# Side-chain changes in a minibinder against the helicase UvrD2

Target, the ATP-dependent DNA helicase UvrD2 from Pelotomaculum (possibly a single domain of it): MKQGGLSTPCSNLEPYAHFNTFCACAKEEVIISKNGKEDLVRELKRFRLIKSREESIAVYLIFNKEEMDALITAYPTSEDELLKEKGFGKIKVGKYGKDILEIFKE

Starting design, a 72-residue minibinder: RKISLYEDGEEVASSDHVASLTVDGDTAILTAKDGTIFKATGKTKEGSSSVYYNVKANNSSSKDNYKLKIED

Predicted structure:
Amino acid sequence: MKQGGLSTPCSNLEPYAHFNTFCACAKEEVIISKNGKEDLVRELKRFRLIKSREESIAVYLIFNKEEMDALITAYPTSEDELLKEKGFGKIKVGKYGKDILEIFKE
Amino acid sequence: RKISLYEDGEEVASSDHVASLTVDGDTAILTAKDGTIFKATGKTKEGSSSVYYNVKANNSSSKDNYKLKIED
């Protein structure tokens, strides 16, 4: 006769030991905030990596950490606001502006 | 020599992006093909086949510097 089917390694178990409760809360906790700084950093870094590969240039040329942090603080909603940021001139805003604004929109 | 440049733990440039590298003891100057200059602010580690520097970009005003790794 086999032991009970509760053989999950749940002694100190994963932080969501409360199956019924955690299943619902886990989805809400995974969706922390669309405006969270960590989410913005992740999306902006993913964007610049993709663009750097497409253009075959160094990643920091898309924007560097200093410029990224300033974008997150400014939270731009238009290309005109992007143009006010250090490192974002007419050329960069023309190339990346709409894509960057979509990251902040979502 | 293999060159890797890191920003916040992320590789942001490699040997393919480097025009020149000058290393003299605790100093290092990396010039990227795009014209950006990274100057050492200090050596952080030296191993048998690699050496690490903290470097500052000429176009950055932040103390959030880059890390340069040079491997044999």

## The site

The site lies on the target's helices and adjoining loops. Target Tyr60 is surrounded by binder Leu5, Val12, Ala13, Asp34, Thr36 and Phe38. Nearby, binder Val12 makes a main-chain hydrogen bond with target Val59, and binder His17 rests against target Ile57 and Ala58. The binder's acidic Glu7, Asp8 and Glu10 face the target's basic Lys45, Arg48 and Lys65, while a loop of binder serines, Ser60 to Ser62, hydrogen-bonds to target Glu66.

Every structure and every statement about binding here comes from a prediction of the interface, not from measurement. Each round modifies the current lead, initially the starting design, and is judged against it.

## Around target Tyr60 and the Ile57 loop

Round 1 makes the changes H17M and D34W, and predicted binding is greatly reduced. The variant has no reliable modelled placement. Binder Asp34 hydrogen-bonds to target Tyr60 and lies against Leu61, a role that bulky tryptophan probably cannot fill. Methionine also removes the ring facing target Ile57 and Ala58, so either change could be responsible.

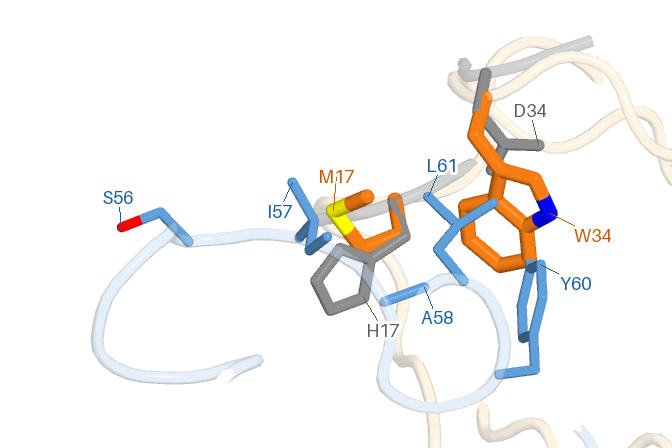
D34W and H17M, overlaid on the earlier pose near target Ile57, Ala58, Tyr60 and Leu61, with old side chains gray, new ones orange and target residues blue. In every panel, a dashed line is a polar contact in that particular model; only those that persist from model to model count as bonds in the text.

With V12L and A13L in round 2, the design is far less likely to bind, by the model. Both binder residues originally touch target Tyr60, and Val12 also holds the main-chain bond to Val59. No dependable complex emerges, perhaps because the larger leucines crowd a strand that must approach closely.

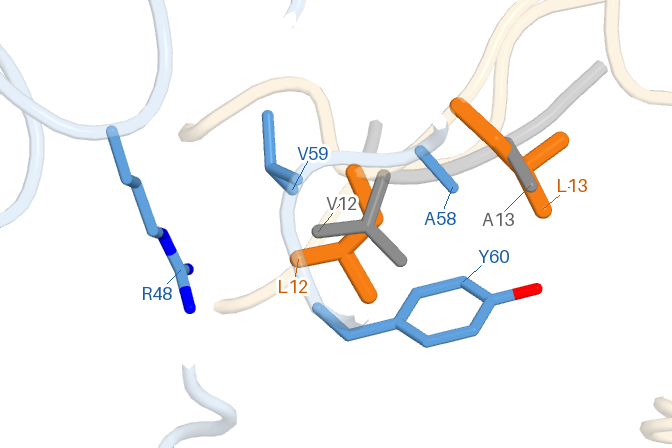
V12L and A13L beside target Ala58, Val59 and Tyr60.

Round 3 pairs L5G with E11V, and predicted affinity decreases sharply. Glycine removes the binder leucine that leans on target Tyr60 and may also loosen the first strand. Binder Glu11 only grazes target Val59, making L5G the likelier cause, though the variant's position is too uncertain to check.

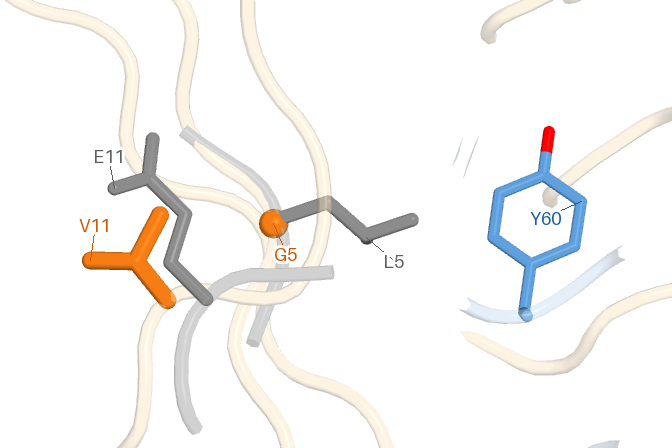
L5G and E11V, superimposed on the earlier pose beside target Tyr60.

In round 4, F38M and Y66E are expected to hurt considerably. Binder Phe38 sits against target Tyr60, and binder Tyr66 brushes Tyr60 and Asn64. Replacing both rings with flexible side chains, one of them charged, plausibly dismantles this nonpolar surface, and the model cannot settle on a complex.

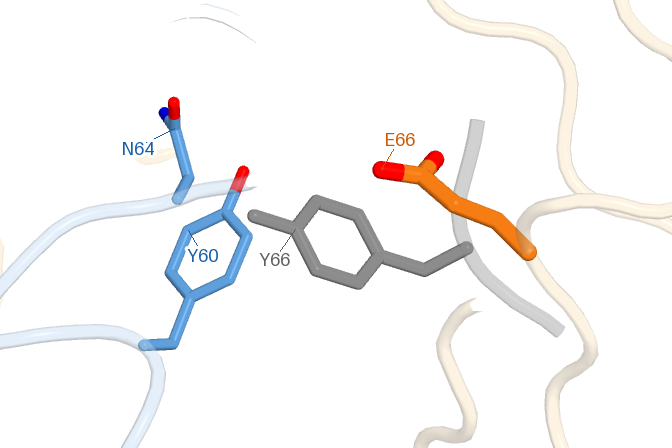
Y66E near target Tyr60 and Asn64.

Round 5 tests D8E and F38L, giving much weaker predicted binding. Glutamate keeps the charge with which binder Asp8 pairs with target Lys45, but has a longer reach. Leucine keeps the hydrophobicity of binder Phe38, but offers target Tyr60 no flat face. With no trustworthy placement, the two effects cannot be told apart.

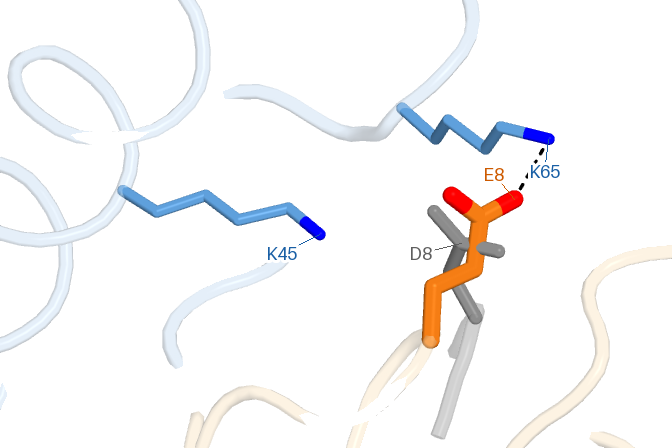
D8E with target Lys45 and Lys65.

H17N and Y66F, in round 6, reduce predicted binding substantially. Binder Asn17 still meets target Ala58 but no longer Ile57, and binder Ser61 loses its hydrogen bonds to target Glu66. Binder Phe66 now lies against target Tyr60 and binder Glu10 reaches target Lys45, but these added contacts apparently do not compensate.

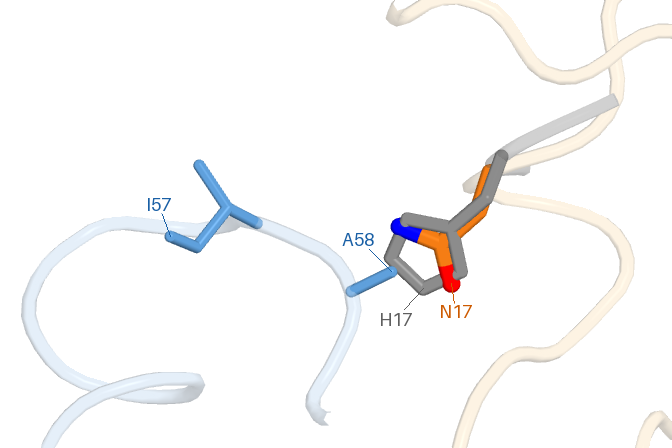
H17N facing target Ile57 and Ala58.

Round 7 combines F38Y and S61R, and predicted affinity falls steeply. Tyrosine adds a polar hydroxyl to the binder ring beside target Tyr60. Arginine might seem to suit target Glu66, but it replaces a small serine already hydrogen-bonded there and brings positive charge toward a lysine-rich surface. Either could explain why no credible complex is found.

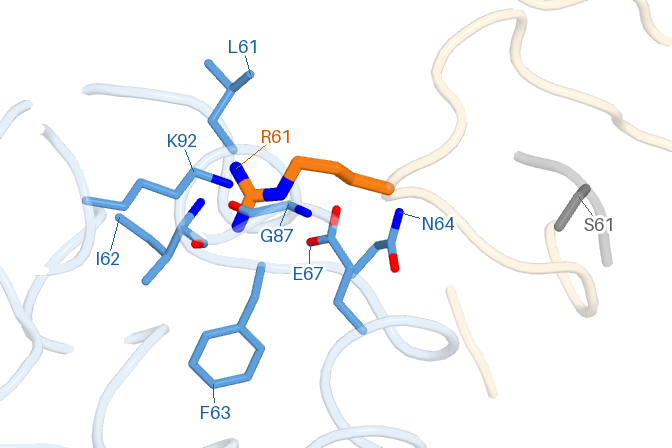
S61R, placed on the earlier pose, near target Leu61, Ile62, Phe63, Asn64 and Glu67.

For V12L with S50T in round 8, predicted binding is weaker. Binder Leu12 keeps the main-chain bond to target Val59 but loses contact with Tyr60, as does binder Ala13. Binder Glu7 also gives up its hydrogen bond to the backbone of target Lys65. Binder position 50 has no consistent target contact, so a shift caused by the leucine is a reasonable inference.

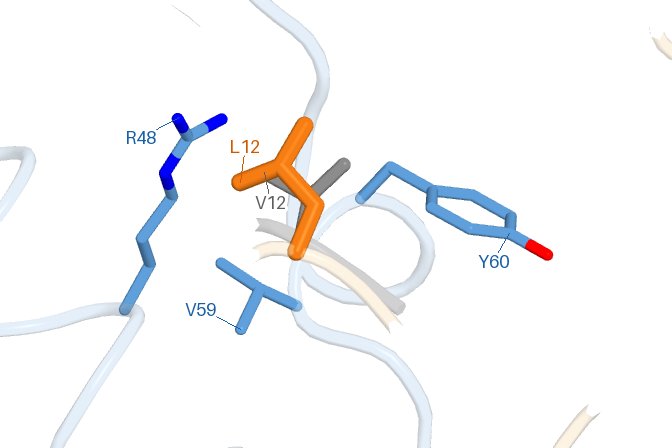
V12L among target Arg48, Val59 and Tyr60.

## The acidic turn and its neighboring strand

Round 9 introduces D8N and D64N, which make binding far less likely, by the model. Asparagine resembles binder Asp8 in shape but cannot form its salt bridge with target Lys45. Binder Asp64 has no regular partner on the target, which points toward position 8, although the variant is not placed reliably.

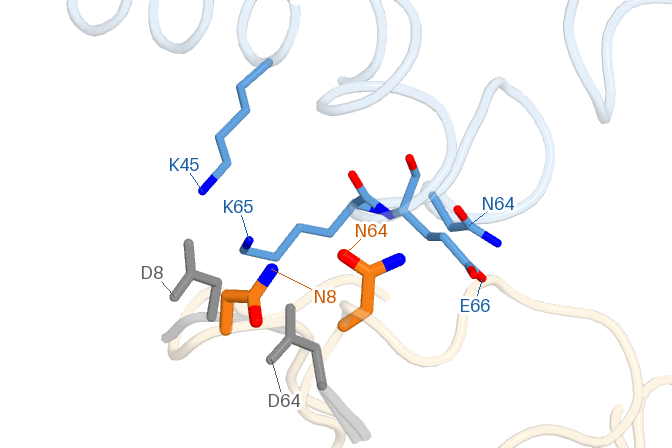
D8N and D64N, overlaid on the earlier pose with target Lys45, Asn64, Lys65 and Glu66.

Round 10 brings E7K and E11A, and predicted binding is severely reduced. Binder Glu7 forms a salt bridge with target Arg48 and a hydrogen bond to the backbone of Lys65. Lysine would face like charges there, while alanine removes only a marginal contact with target Val59. The charge reversal is the more plausible reason that no convincing complex remains.

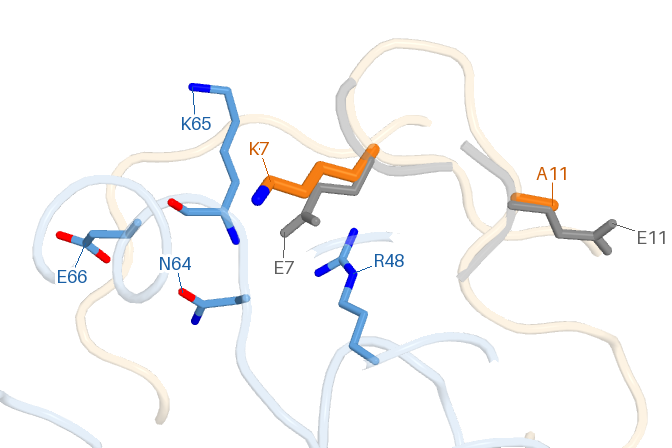
E7K and E11A, superimposed on the earlier pose near target Arg48, Asn64 and Lys65.

The changes in round 11, E7D and T36Q, are expected to hurt badly. Aspartate at binder position 7 keeps the charge but may be too short to span target Arg48 and Lys65. Glutamine replaces the compact binder threonine against target Tyr60. The modelled arrangement is too uncertain to apportion the loss.

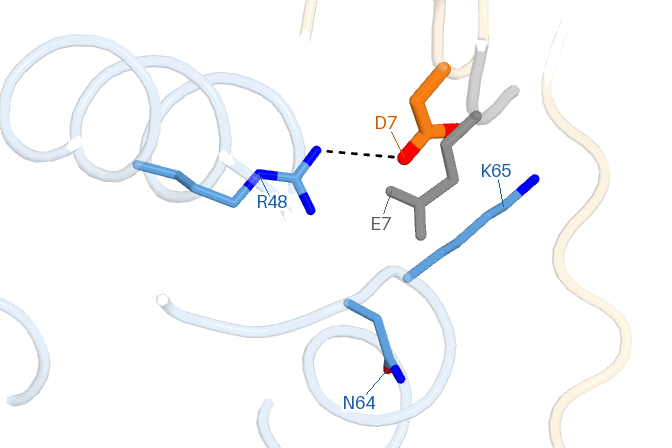
E7D beside target Arg48, Asn64 and Lys65.

In round 12, S14D and D72S improve predicted binding, and both are carried forward in the new lead. Neither binder position touches the target consistently, before or after, so the contacts do not explain the gain. The pair moves a negative charge from the binder's C terminus to its second strand, which might act indirectly.

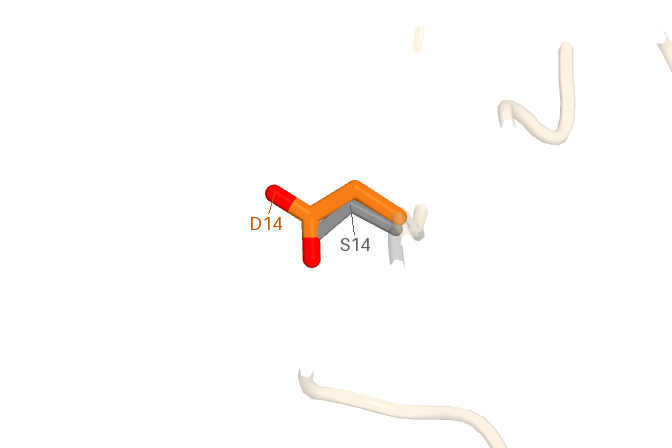
S14D, with no target residue close enough to be drawn.

Round 13 applies E7D and H17I, and predicted affinity decreases greatly. In the current lead, binder Glu7 touches target Asn64 as well as Arg48 and Lys65, and binder His17 still covers target Ile57 and Ala58. A shorter acid and a branched side chain in place of a ring could each disturb these contacts, and the model finds no secure fit.

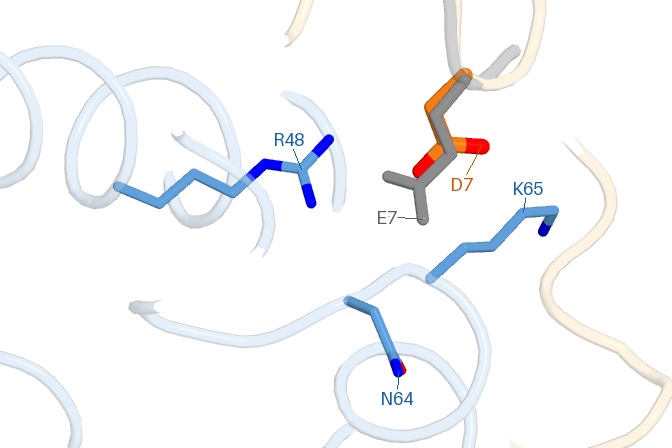
E7D, laid onto the earlier pose with target Arg48, Asn64 and Lys65.

V12L returns with T27N in round 14, and predicted binding is much weaker. This time binder Leu12 retains the main-chain bond and the contacts with target Val59 and Tyr60, although binder Ala13 separates from Tyr60. Binder position 27 stays out of steady contact. These small differences hardly account for the drop, but every variant containing Leu12 has fared worse.

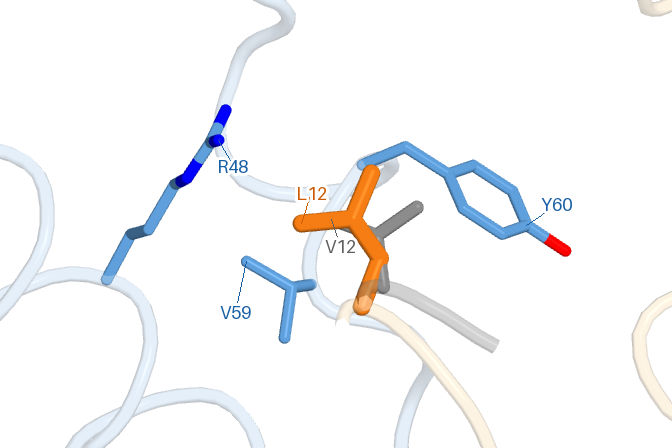
V12L next to target Arg48, Val59 and Tyr60.

## The binder loops and the target's Asn64 to Glu66 segment

Round 15 makes S61D and D64V, and predicted affinity increases, so both enter the current lead. Unlike the aspartate it replaces, binder Val64 nestles against target Asn64, Lys65 and Glu66. Binder Asp61 trades the serine's hydrogen bond to target Glu66 for a glancing contact with Lys86. Added nonpolar contact and the removal of an acid near Glu66 may both help, but neither change is tested alone.

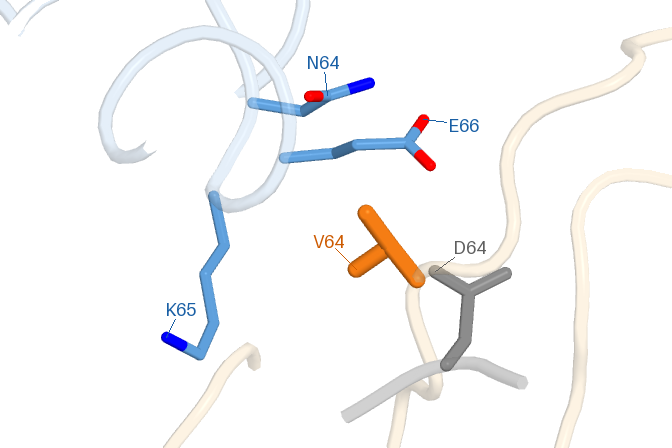
D64V with target Asn64, Lys65 and Glu66.

In round 16, H17F and K45S leave the design much less likely to bind, by the model. Binder Phe17 keeps the contacts with target Ile57 and Ala58 and adds Ser56, while binder Glu10 gains contact with target Lys45. The binder's own position 45 has no steady target partner. The contacts do not explain the loss.

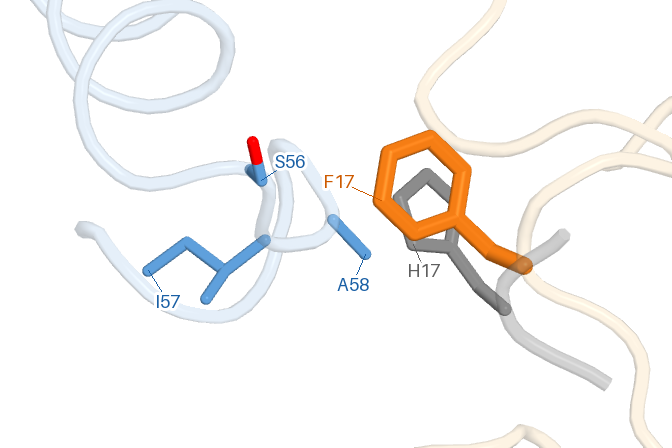
H17F beside target Ser56, Ile57 and Ala58.

Round 17 pairs H17F with G42S, and predicted binding is strongly reduced. Binder Phe17 again spreads across target Ser56, Ile57 and Ala58, and binder position 42 makes no lasting contact. Similar results with different partner changes cast suspicion on the phenylalanine. Histidine's particular size and polarity may matter more than the extent of contact.

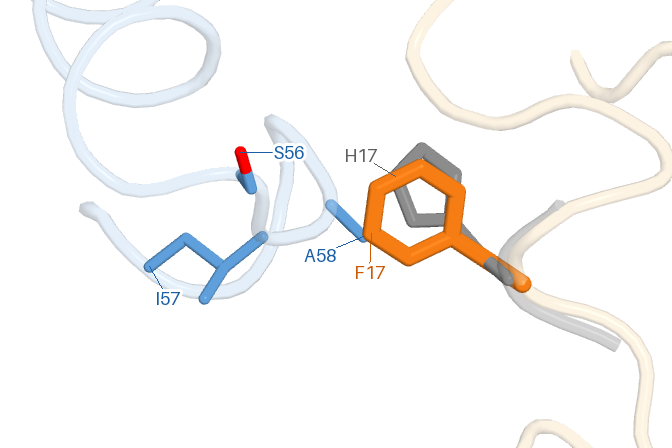
H17F at the target loop containing Ser56, Ile57 and Ala58.

With A32M and V64I in round 18, predicted binding is stronger, and both changes are kept. Binder Ile64 preserves the valine's contacts with target Asn64, Lys65 and Glu66 and adds a main-chain hydrogen bond to Glu66. Binder Met32, like the alanine, only skims target Tyr60, and binder Ala13 loses its contact there. A better-seated loop is a plausible explanation, though the methionine may contribute.

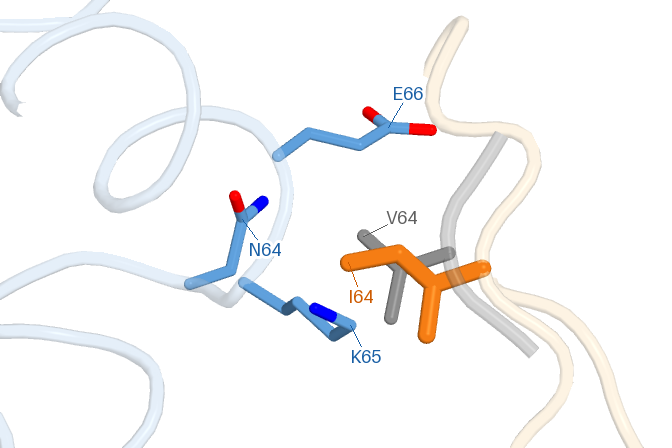
V64I with target Asn64, Lys65 and Glu66.

Round 19 tries E7D and D8Q, and predicted affinity decreases markedly. Binder Asp7 keeps the hydrogen bond to the backbone of target Lys65 but loses the salt bridge to Arg48. Binder Gln8 still touches Lys65, without the aspartate's salt bridges to it and to target Lys45. Binder Lys63 and Ile64 lose their main-chain bonds to target Glu66. At target Tyr60, binder Ala13 and Met32 gain contact while Asp34 loses some, which apparently cannot offset the broken ion pairs.

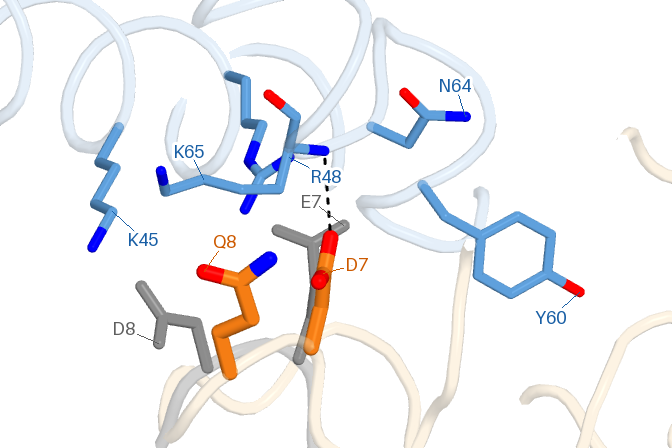
E7D and D8Q among target Lys45, Arg48, Tyr60, Asn64 and Lys65.

## What the target asks of a binder

The best design is the lead from round 18, which differs from the start by S14D, A32M, S61D, D64I and D72S. Its predicted binding is much stronger than the starting design's, and its interface is modelled with confidence.

Final design: RKISLYEDGEEVADSDHVASLTVDGDTAILTMKDGTIFKATGKTKEGSSSVYYNVKANNSDSKINYKLKIES

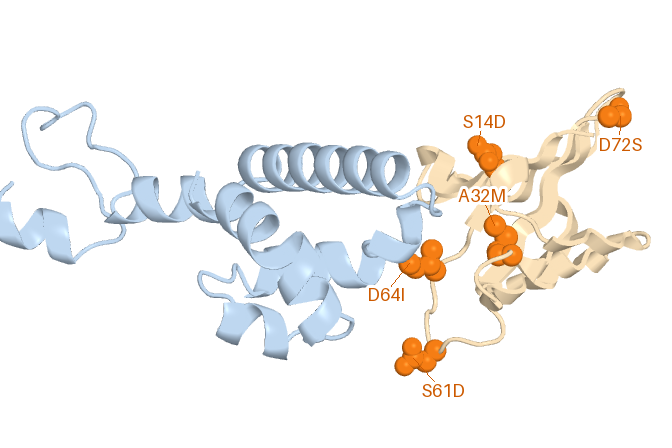
The whole final complex, with the target pale blue, the binder pale orange and the side chains that differ from the start as orange spheres.

Because changes came in pairs, preferences at single positions are inferences. The predictions favor enclosing target Tyr60 with binder Leu5, Val12, Thr36 and Phe38, with Asp34 supplying a hydrogen bond. They favor valine over leucine at binder position 12, whose backbone bonds to target Val59, and histidine at position 17, against target Ile57 and Ala58.

The target's basic patch is best met by acids of the right length: binder Glu7 for Arg48, Asp8 for Lys45 and Lys65, and Glu10 for Lys45 and Arg48. Along target Asn64 to Glu66, the predictions favor a branched hydrophobic residue at binder position 64, with isoleucine in the best design. That loop also hydrogen-bonds to target Glu66 through binder Ser62 and the main chain of Lys63 and Ile64, while binder Asp61 forms a salt bridge with target Lys86.

The predictions argue against neutralizing, reversing or resizing the acids at binder positions 7 and 8, against replacing His17 or Phe38 even with similar residues, and against stripping out or overcrowding the close-fitting side chains around target Tyr60.